# Changing a minibinder step by step against a Fido domain protein

The target was a Fido domain-containing protein from Meiothermus hypogaeus, possibly just one domain of it.

Target sequence: MALPSASFFYRYKGHRYPTGKLVEVLHRNALVRYGGLEGVRDKSALESALYAPISTAGGEDAYPTFFSKVAALGFRLVRNHAFHDANKRTAWLVVETTLHANNYYISRPAIEIEDIMVMMAAGYLSIEGFRVFLLIACNQDYTDKHL

Starting minibinder, 82 residues: MSEELRRRYEAMSDEEKAAERIKVMAKIMALNAEQGDDPLNPEMQDLFEQFAVLSPAMQFPLAGDGDDDDEADLEAHLRRRR

This is the structural model for those sequences.
């Protein structure tokens, strides 16, 4: 699994994805801003989420496009409950940071992002639904199957 | 990050914060290219803190958003949204 653990991002198939180190920094920042209990609740759940961009099934990427990889990462961070607190806020910071590091910029109202994140956490939004939201929020053609 | 900068960022409109996030990420990427892979770099950690402060201010239910009561969080959010 030994991704480049010394940096904040790693490269895979032309894009940058967060390392565990970056996710821990962003979680700490979420706790400073909003409060809550520190720490990883489930390390295996965190690692599963971090692996989403490079996950394979049958020798092919489980999530073949950049936006599907980022959507899967955010989805697993929210749904796996890897941290004691700030799972939704951390997941959003990770997604937003990753998109920006790849030159995709989100400019949507906080309330709309809140809607999406609480619905996803409660099980009402799929990975594909989240991918579509991210494409729209980044002003991309959400019908483009290569994004 | 200084308290003065934090107050300045927190006073920005959503449009101003969005523009500033782009600038902060550009600094992060430039520094990463210059200094390489030092995860303990305090300047990098400070820039990620700046990015987090500029991120949309989400008002999820309190610090308990990490427990297994996601349906209660949704219900509380919907009452607030009404």
């Amino acid at each position: 699994m030994a991704l480049p653990s010394a940096s904040f991002f790693y490269r895979y198939k032309g894009h940058r994805y967060p390392t565990g180190k970056l996710v821990e920094v962003l979680h700490r920042n979420a706790l400073v801003r909003y409060g809550g209990l520190e720490g990883v609740r489930d390390k295996s759940a965190l690692e599963s989420a971090l692996y989403a961009p490079i996950s394979t099934a049958g020798g092919e990427d489980a999530y073949p496009t950049f936006f599907s990889k980022v959507a899967a990462l955010g989805f697993r961070l929210v749904r796996n409950h890897a941290f004691h607190d700030a799972n939704k806020r951390t997941a959003w910071l990770v997604v937003e940071t990753t998109l920006h590091a790849n030159n995709y910029y989100i400019s949507r109202p906080a309330i709309e992002i809140e809607d999406i994140m609480v619905m996803m956490a409660a099980g009402y939004l799929s990975i594909e639904g989240f991918r579509v939201f991210l494409l729209i929020a980044c002003n991309q053609d959400y019908t483009d199957k290569h994004l | 990050m200084s308290e003065e900068l934090r107050r300045r960022y927190e006073a920005m409109s959503d449009e101003e914060k969005a523009a500033e996030r782009i600038k902060v990420m550009a600094k992060i990427m430039a520094l990463n290219a210059e200094q390489g892979d030092d995860p303990l770099n305090p300047e990098m950690q400070d820039l990620f803190e700046q990015f987090a402060v500029l991120s949309p201010a989400m008002q999820f239910p309190l610090a308990g958003d990490g427990d297994d009561d996601d349906e209660a969080d949704l219900e509380a959010h919907l009452r607030r949204r009404r």

The binder's helices 2 and 3 lay against a largely nonpolar target surface that included Phe8, Phe9, Thr97, His100 and Tyr105. A long binder loop then passed the target's Trp92 and Ile113, and helix 4 met its Val118 and the charged Lys88, Glu114 and Asp115.

All structures and outcomes here were computed, and none was confirmed by experiment. Each step was made on, and compared with, the best design so far, called the working design.

## Step 1: p.Arg21Ala

In binder helix 2, Arg21 formed a salt bridge with target Glu96 and a hydrogen bond to the backbone of target Ile106. Shortening it to alanine gave a predicted gain, and the change was kept.

Ala21 only grazed target His100, but binder Ala57 now met target Arg89 and Trp92, and binder Glu10 paired with target Arg33. Removing the long side chain may have let other parts settle better.

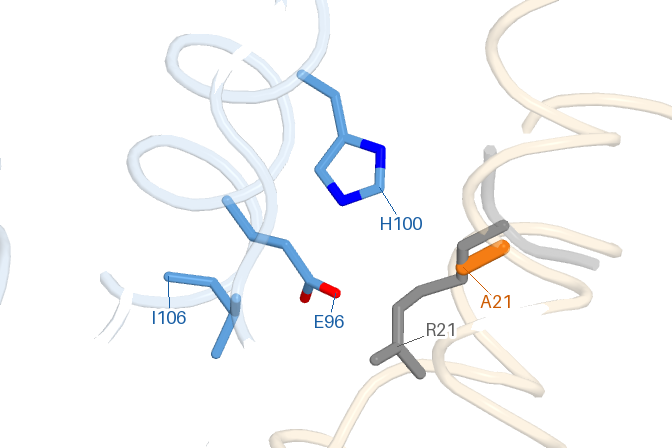
The p.Arg21Ala change, with the old side chain gray, the new one orange, and target Glu96, His100 and Ile106 blue. The close-ups each come from a single predicted structure, whose polar contacts are dashed; only those that persist from model to model count as bonds in the text.

## Step 2: p.Pro56Ser

Pro56, in the binder's long loop, rested on target Ala110 and Ile113. Serine brought a large predicted loss and was dropped.

It hydrogen-bonded to target Trp92 and still touched Ala110, but left Ile113. The new bond probably could not replace proline's nonpolar fit and backbone restraint.

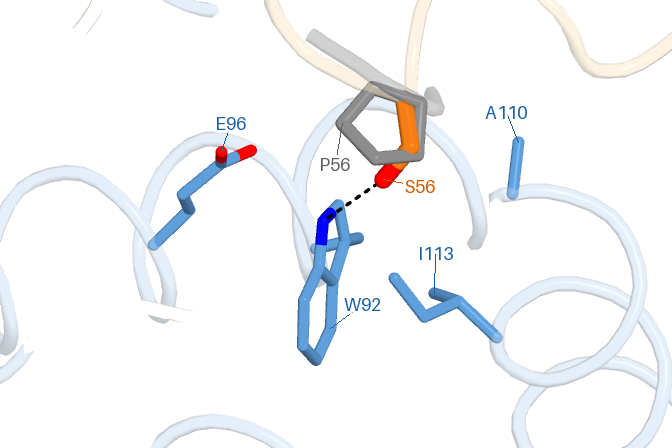
The p.Pro56Ser change beside target Trp92, Ala110 and Ile113.

## Step 3: p.Ala52Leu

Ala52 of binder helix 3 sat against target Asn29 and Leu93. Leucine was expected to hurt, so alanine stayed.

Leucine touched the same partners, but contacts along binder helix 2 shifted and binder Glu10 lost its salt bridge. The extra bulk may have nudged the binder out of place.

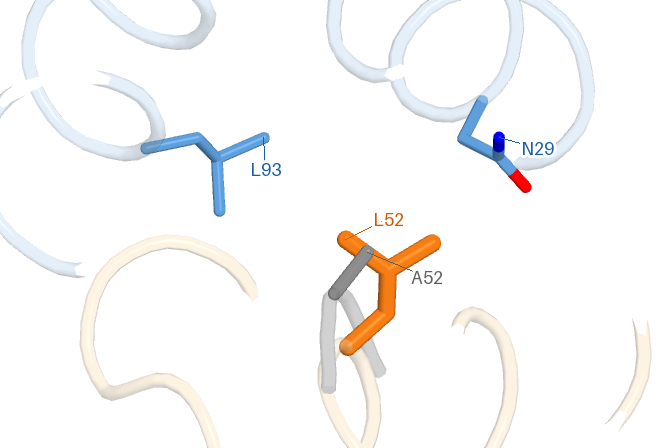
The p.Ala52Leu change with target Asn29 and Leu93.

## Step 4: p.Ser55Leu

The binder's loop residue Ser55 hydrogen-bonded to target Glu96. A large predicted loss followed its replacement by leucine, which was discarded.

The variant could not be placed reliably, so its contacts offered no explanation. Leucine lacks a hydroxyl and plausibly suited the neighboring carboxylate poorly.

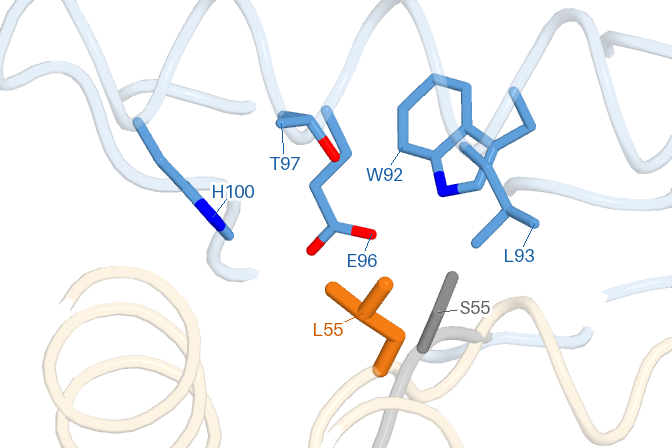
The p.Ser55Leu change among target Trp92, Leu93, Glu96 and Thr97.

## Step 5: p.Met44Val and p.Asp70Tyr

Binder Met44, in helix 3, touched target Phe8. Binder Asp70, in helix 4, hydrogen-bonded to the target's His81, paired with its Lys88 and touched its Ala121. Together, the changes were predicted to be neutral, and neither was kept.

Val44 still reached Phe8. Tyr70 lost the salt bridge but retained the His81 bond and added target Val78 and Ala122, perhaps an even trade.

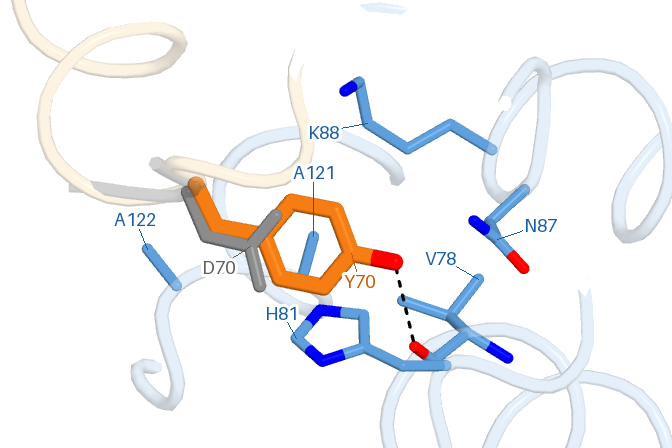
The p.Asp70Tyr change near target Val78, His81, Lys88 and Ala122.

## Step 6: p.Asp70Arg

This change reversed the charge of binder Asp70, the partner of target His81 and Lys88. It was expected neither to help nor to hurt, and aspartate remained.

Arg70 gave up both partners and lay near the positive target Arg79, but hydrogen-bonded to the backbone of target Ala121. As with tyrosine, the salt bridge appeared dispensable.

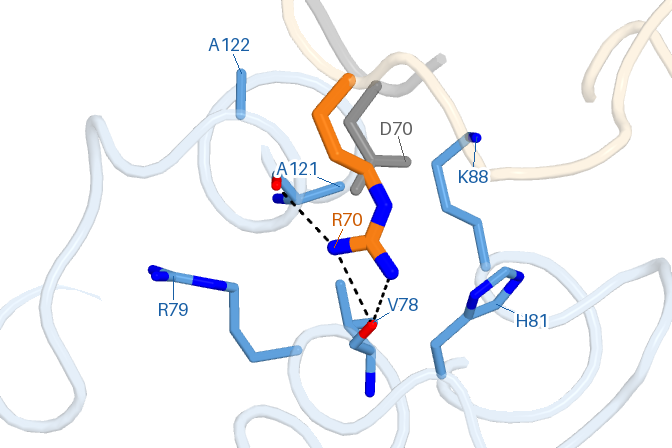
The p.Asp70Arg change with target Arg79, His81, Lys88 and Ala121.

## Step 7: p.Glu10Asp and p.Phe60Ser

Glu10 in binder helix 1 paired with target Arg33, while Phe60 in the binder's loop lay on target Ile113, Glu114 and Met117. The changes left the prediction about level and were not adopted.

Asp10 preserved the salt bridge, whereas Ser60 touched only Glu114. The contacts did not explain why losing the ring was tolerated.

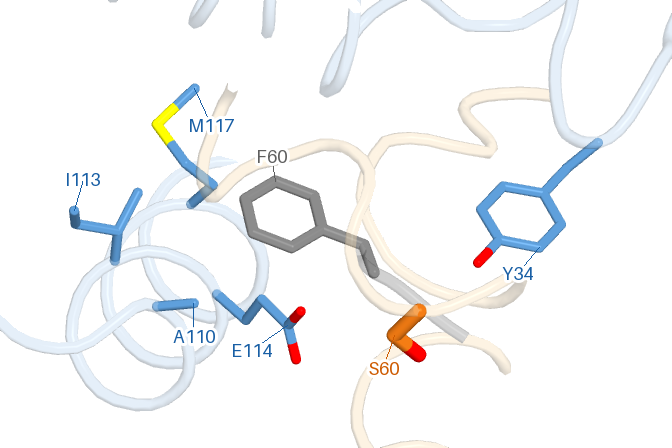
The p.Phe60Ser change beside target Ile113, Glu114 and Met117.

## Step 8: p.Glu10Phe

Binder Glu10 leaned against target Arg33 as well as pairing with its charge. Phenylalanine made little predicted difference and was set aside.

The ring still lay against Arg33, suggesting that this position did not need a negative charge.

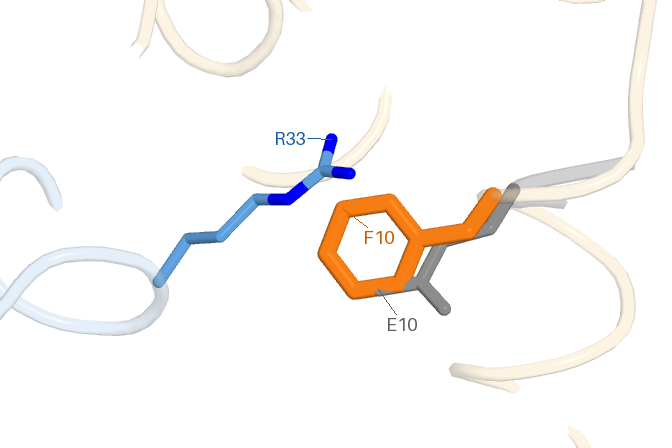
The p.Glu10Phe change next to target Arg33.

## Step 9: p.Ile22Leu and p.Met25Glu

In binder helix 2, Ile22 contacted target Tyr105, and Met25 covered target Thr97 and His100. This pair of changes was expected to hurt badly and was rejected.

Leu22 stayed on Tyr105. Glu25 hydrogen-bonded to His100 but left Thr97. Burying a charge in a largely nonpolar patch was a likely cost, although neither change was tried alone.

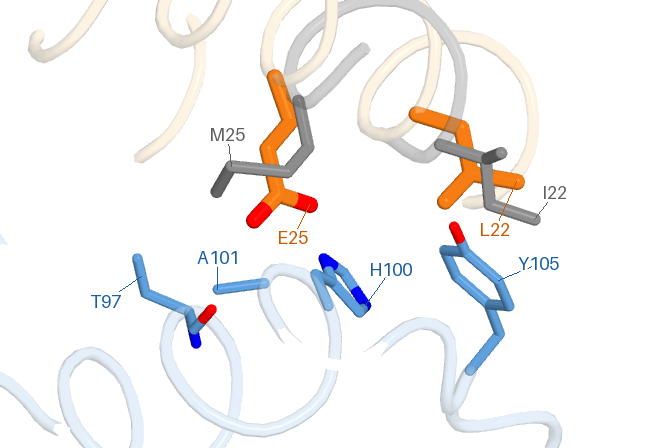
The p.Ile22Leu and p.Met25Glu changes with target Thr97, His100 and Tyr105.

## Step 10: p.Ala18Asp and p.Met58Leu

Ala18 in binder helix 2 brushed target Ile106. The binder's loop residue Met58 touched target Ala30 and Arg89, and its backbone hydrogen-bonded to target Tyr34. The result was a predicted loss, so the working design stood.

Asp18 remained peripheral, while Leu58 left Ala30 and reached target Trp92, Ala110, Ile113 and Glu114. Either the rearranged loop or the added charge could have been responsible.

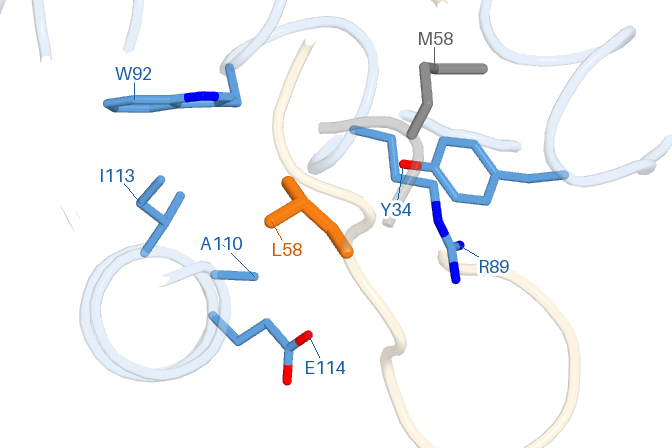
The p.Met58Leu change near target Tyr34, Arg89 and Trp92, with the old binder laid onto the new pose.

## Step 11: p.Pro56Tyr and p.Leu74Met

Binder Pro56 met target Ala110 and Ile113, and Leu74 in binder helix 4 nestled among target Val118, Ala122 and Tyr124. Changing both produced a large predicted loss, and neither went forward.

Tyr56 kept proline's partners and added target Trp92, but Met74 had no stable contact, and binder Asp70 lost its bond to target His81. A bulkier loop residue may have displaced helix 4.

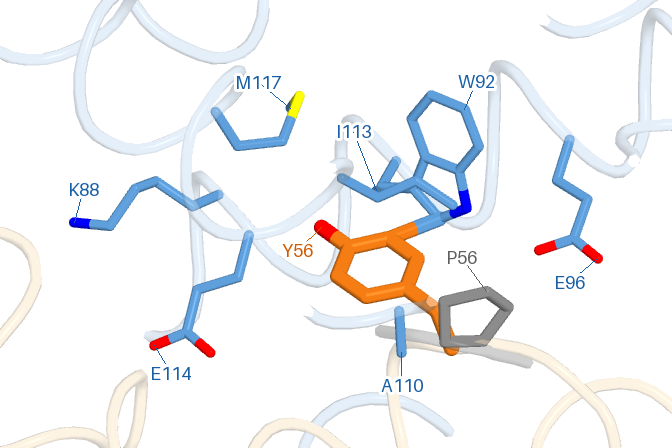
The p.Pro56Tyr change among target Trp92, Ala110 and Ile113.

## Step 12: p.Leu74Met

Binder Leu74, on target Val118, Ala122 and Tyr124, was next changed alone. The predicted effect was neutral, and leucine was retained.

Methionine held the same partners, pointing to Tyr56 as the main problem in step 11. With serine also disfavored, position 56 probably depended on proline's shape and rigidity.

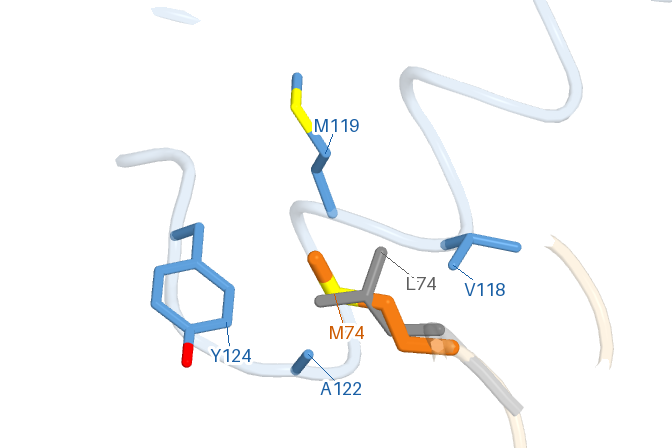
The p.Leu74Met change with target Val118, Ala122 and Tyr124.

## Step 13: p.Asp68Glu

Asp68 in the binder's loop only skimmed target His81. Glutamate brought neither a predicted gain nor a loss and was left out.

It found no lasting partner, as might be expected at the edge of an interface.

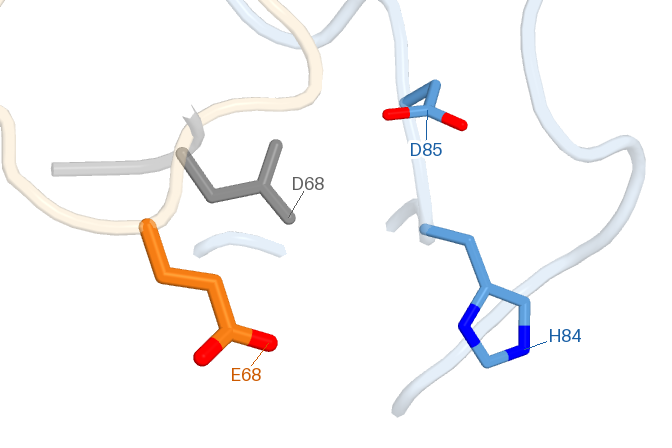
The p.Asp68Glu change near target His84 and Asp85.

## Step 14: p.Met25Phe

Binder Met25 lay across target Thr97 and His100. Phenylalanine was expected to help, and it entered the working design.

The ring kept those contacts and extended to target Phe9 and Ala101. A larger, rigid nonpolar group probably filled this patch better, consistent with the loss when glutamate was present in step 9.

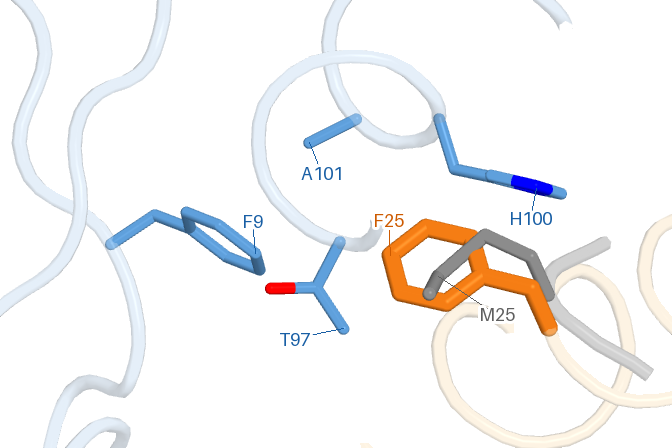
The p.Met25Phe change with target Phe9, Thr97, His100 and Ala101.

## Step 15: p.Pro39Val and p.Pro61Gly

In separate binder loops, Pro39 rested on target Lys21 and Pro61 scarcely reached target Glu114. Replacing both yielded a predicted gain, and both changes were carried forward.

Val39 made only faint contact, but the backbone of neighboring Asp38 now hydrogen-bonded to Lys21, and that of Gly61 to Glu114. Removing a proline frees the backbone and restores its amide hydrogen, which may have helped the loops fit. The separate contributions remained unknown.

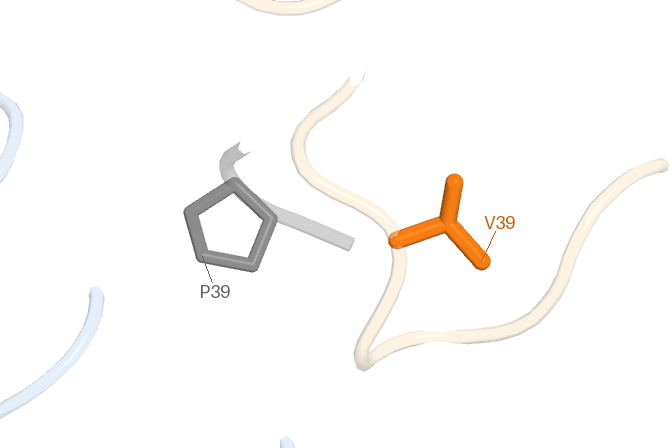
The p.Pro39Val change, with the old binder laid onto the new pose and no target residue close enough to draw.

## Step 16: p.Glu71Gln

Glu71 in binder helix 4 lay against target Tyr124 and hydrogen-bonded to it. With glutamine the prediction was essentially unchanged, so glutamate stayed.

Gln71 kept the hydrogen bond, which apparently needed no charge.

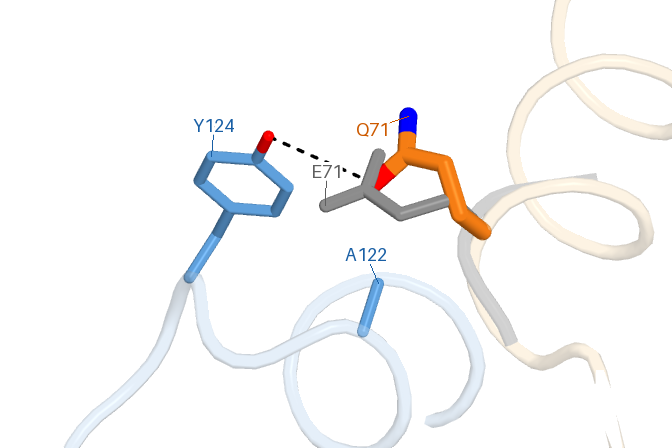
The p.Glu71Gln change beside target Ala122 and Tyr124.

## Step 17: p.Asp14Glu and p.Asp37Glu

Asp14 in binder helix 2 touched target Pro109 and bonded to the backbone of target Ala110. The binder's loop residue Asp37 hydrogen-bonded to target Ser7. Lengthening both was expected to matter little, and neither change was kept.

Glu14 reproduced the old contacts, while Glu37 touched Ser7 without the bond, suggesting that it contributed little.

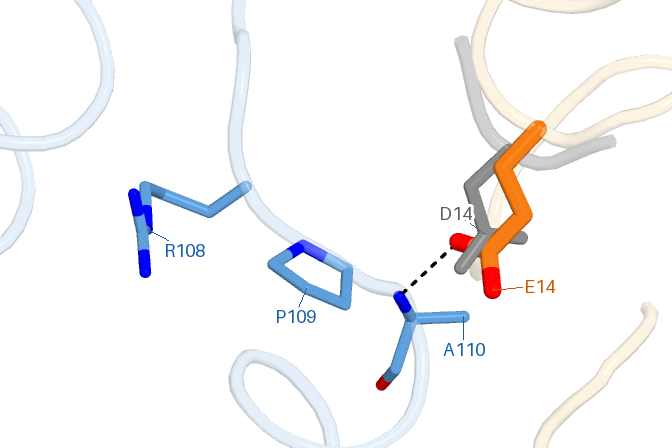
The p.Asp14Glu change with target Arg108, Pro109 and Ala110.

## The design with p.Arg21Ala, p.Met25Phe, p.Pro39Val and p.Pro61Gly

The best design emerged from step 15. It showed a large predicted gain over the start and a confidently modelled interface.

Final sequence: MSEELRRRYEAMSDEEKAAEAIKVFAKIMALNAEQGDDVLNPEMQDLFEQFAVLSPAMQFGLAGDGDDDDEADLEAHLRRRR

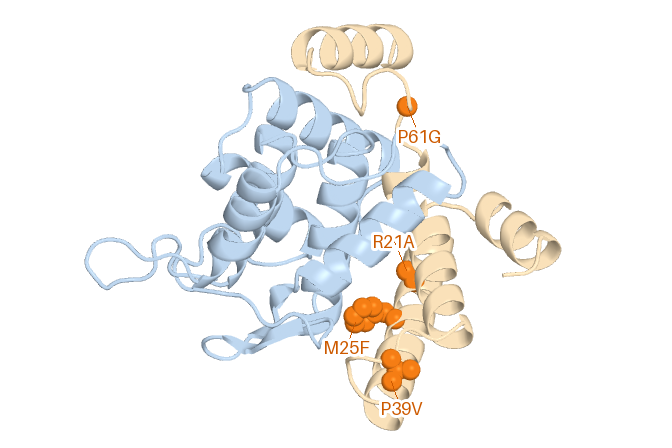
The final complex, with the target pale blue, the binder pale orange and the changed side chains as orange spheres.

## What the predictions favored

In binder helix 2, the predictions favored an aromatic ring at position 25, against target Phe9, Thr97, His100 and Ala101, and a small side chain at 21. Along helix 3 and the following loop, they favored alanine at 52, serine at 55 to bond with target Glu96, and proline at 56 against target Ala110 and Ile113. Proline's value depended on its location, since replacing those at 39 and 61 together was expected to help.

The modelled interface also rested on binder Phe48 and Phe51, on a nonpolar residue at 74, and on binder Asp73, Arg80 and Arg81 pairing with target Lys88, Glu114 and Asp115, respectively. Of these, only position 74 was varied. Binder positions 10, 68, 70 and 71 tolerated the changes tried.

The predictions argued against bulk at binder positions 52 and 55, against replacing Pro56 and, less certainly, against a negative charge at 25. Overall, they appeared to favor a close fit and suitable loop shape over any single salt bridge.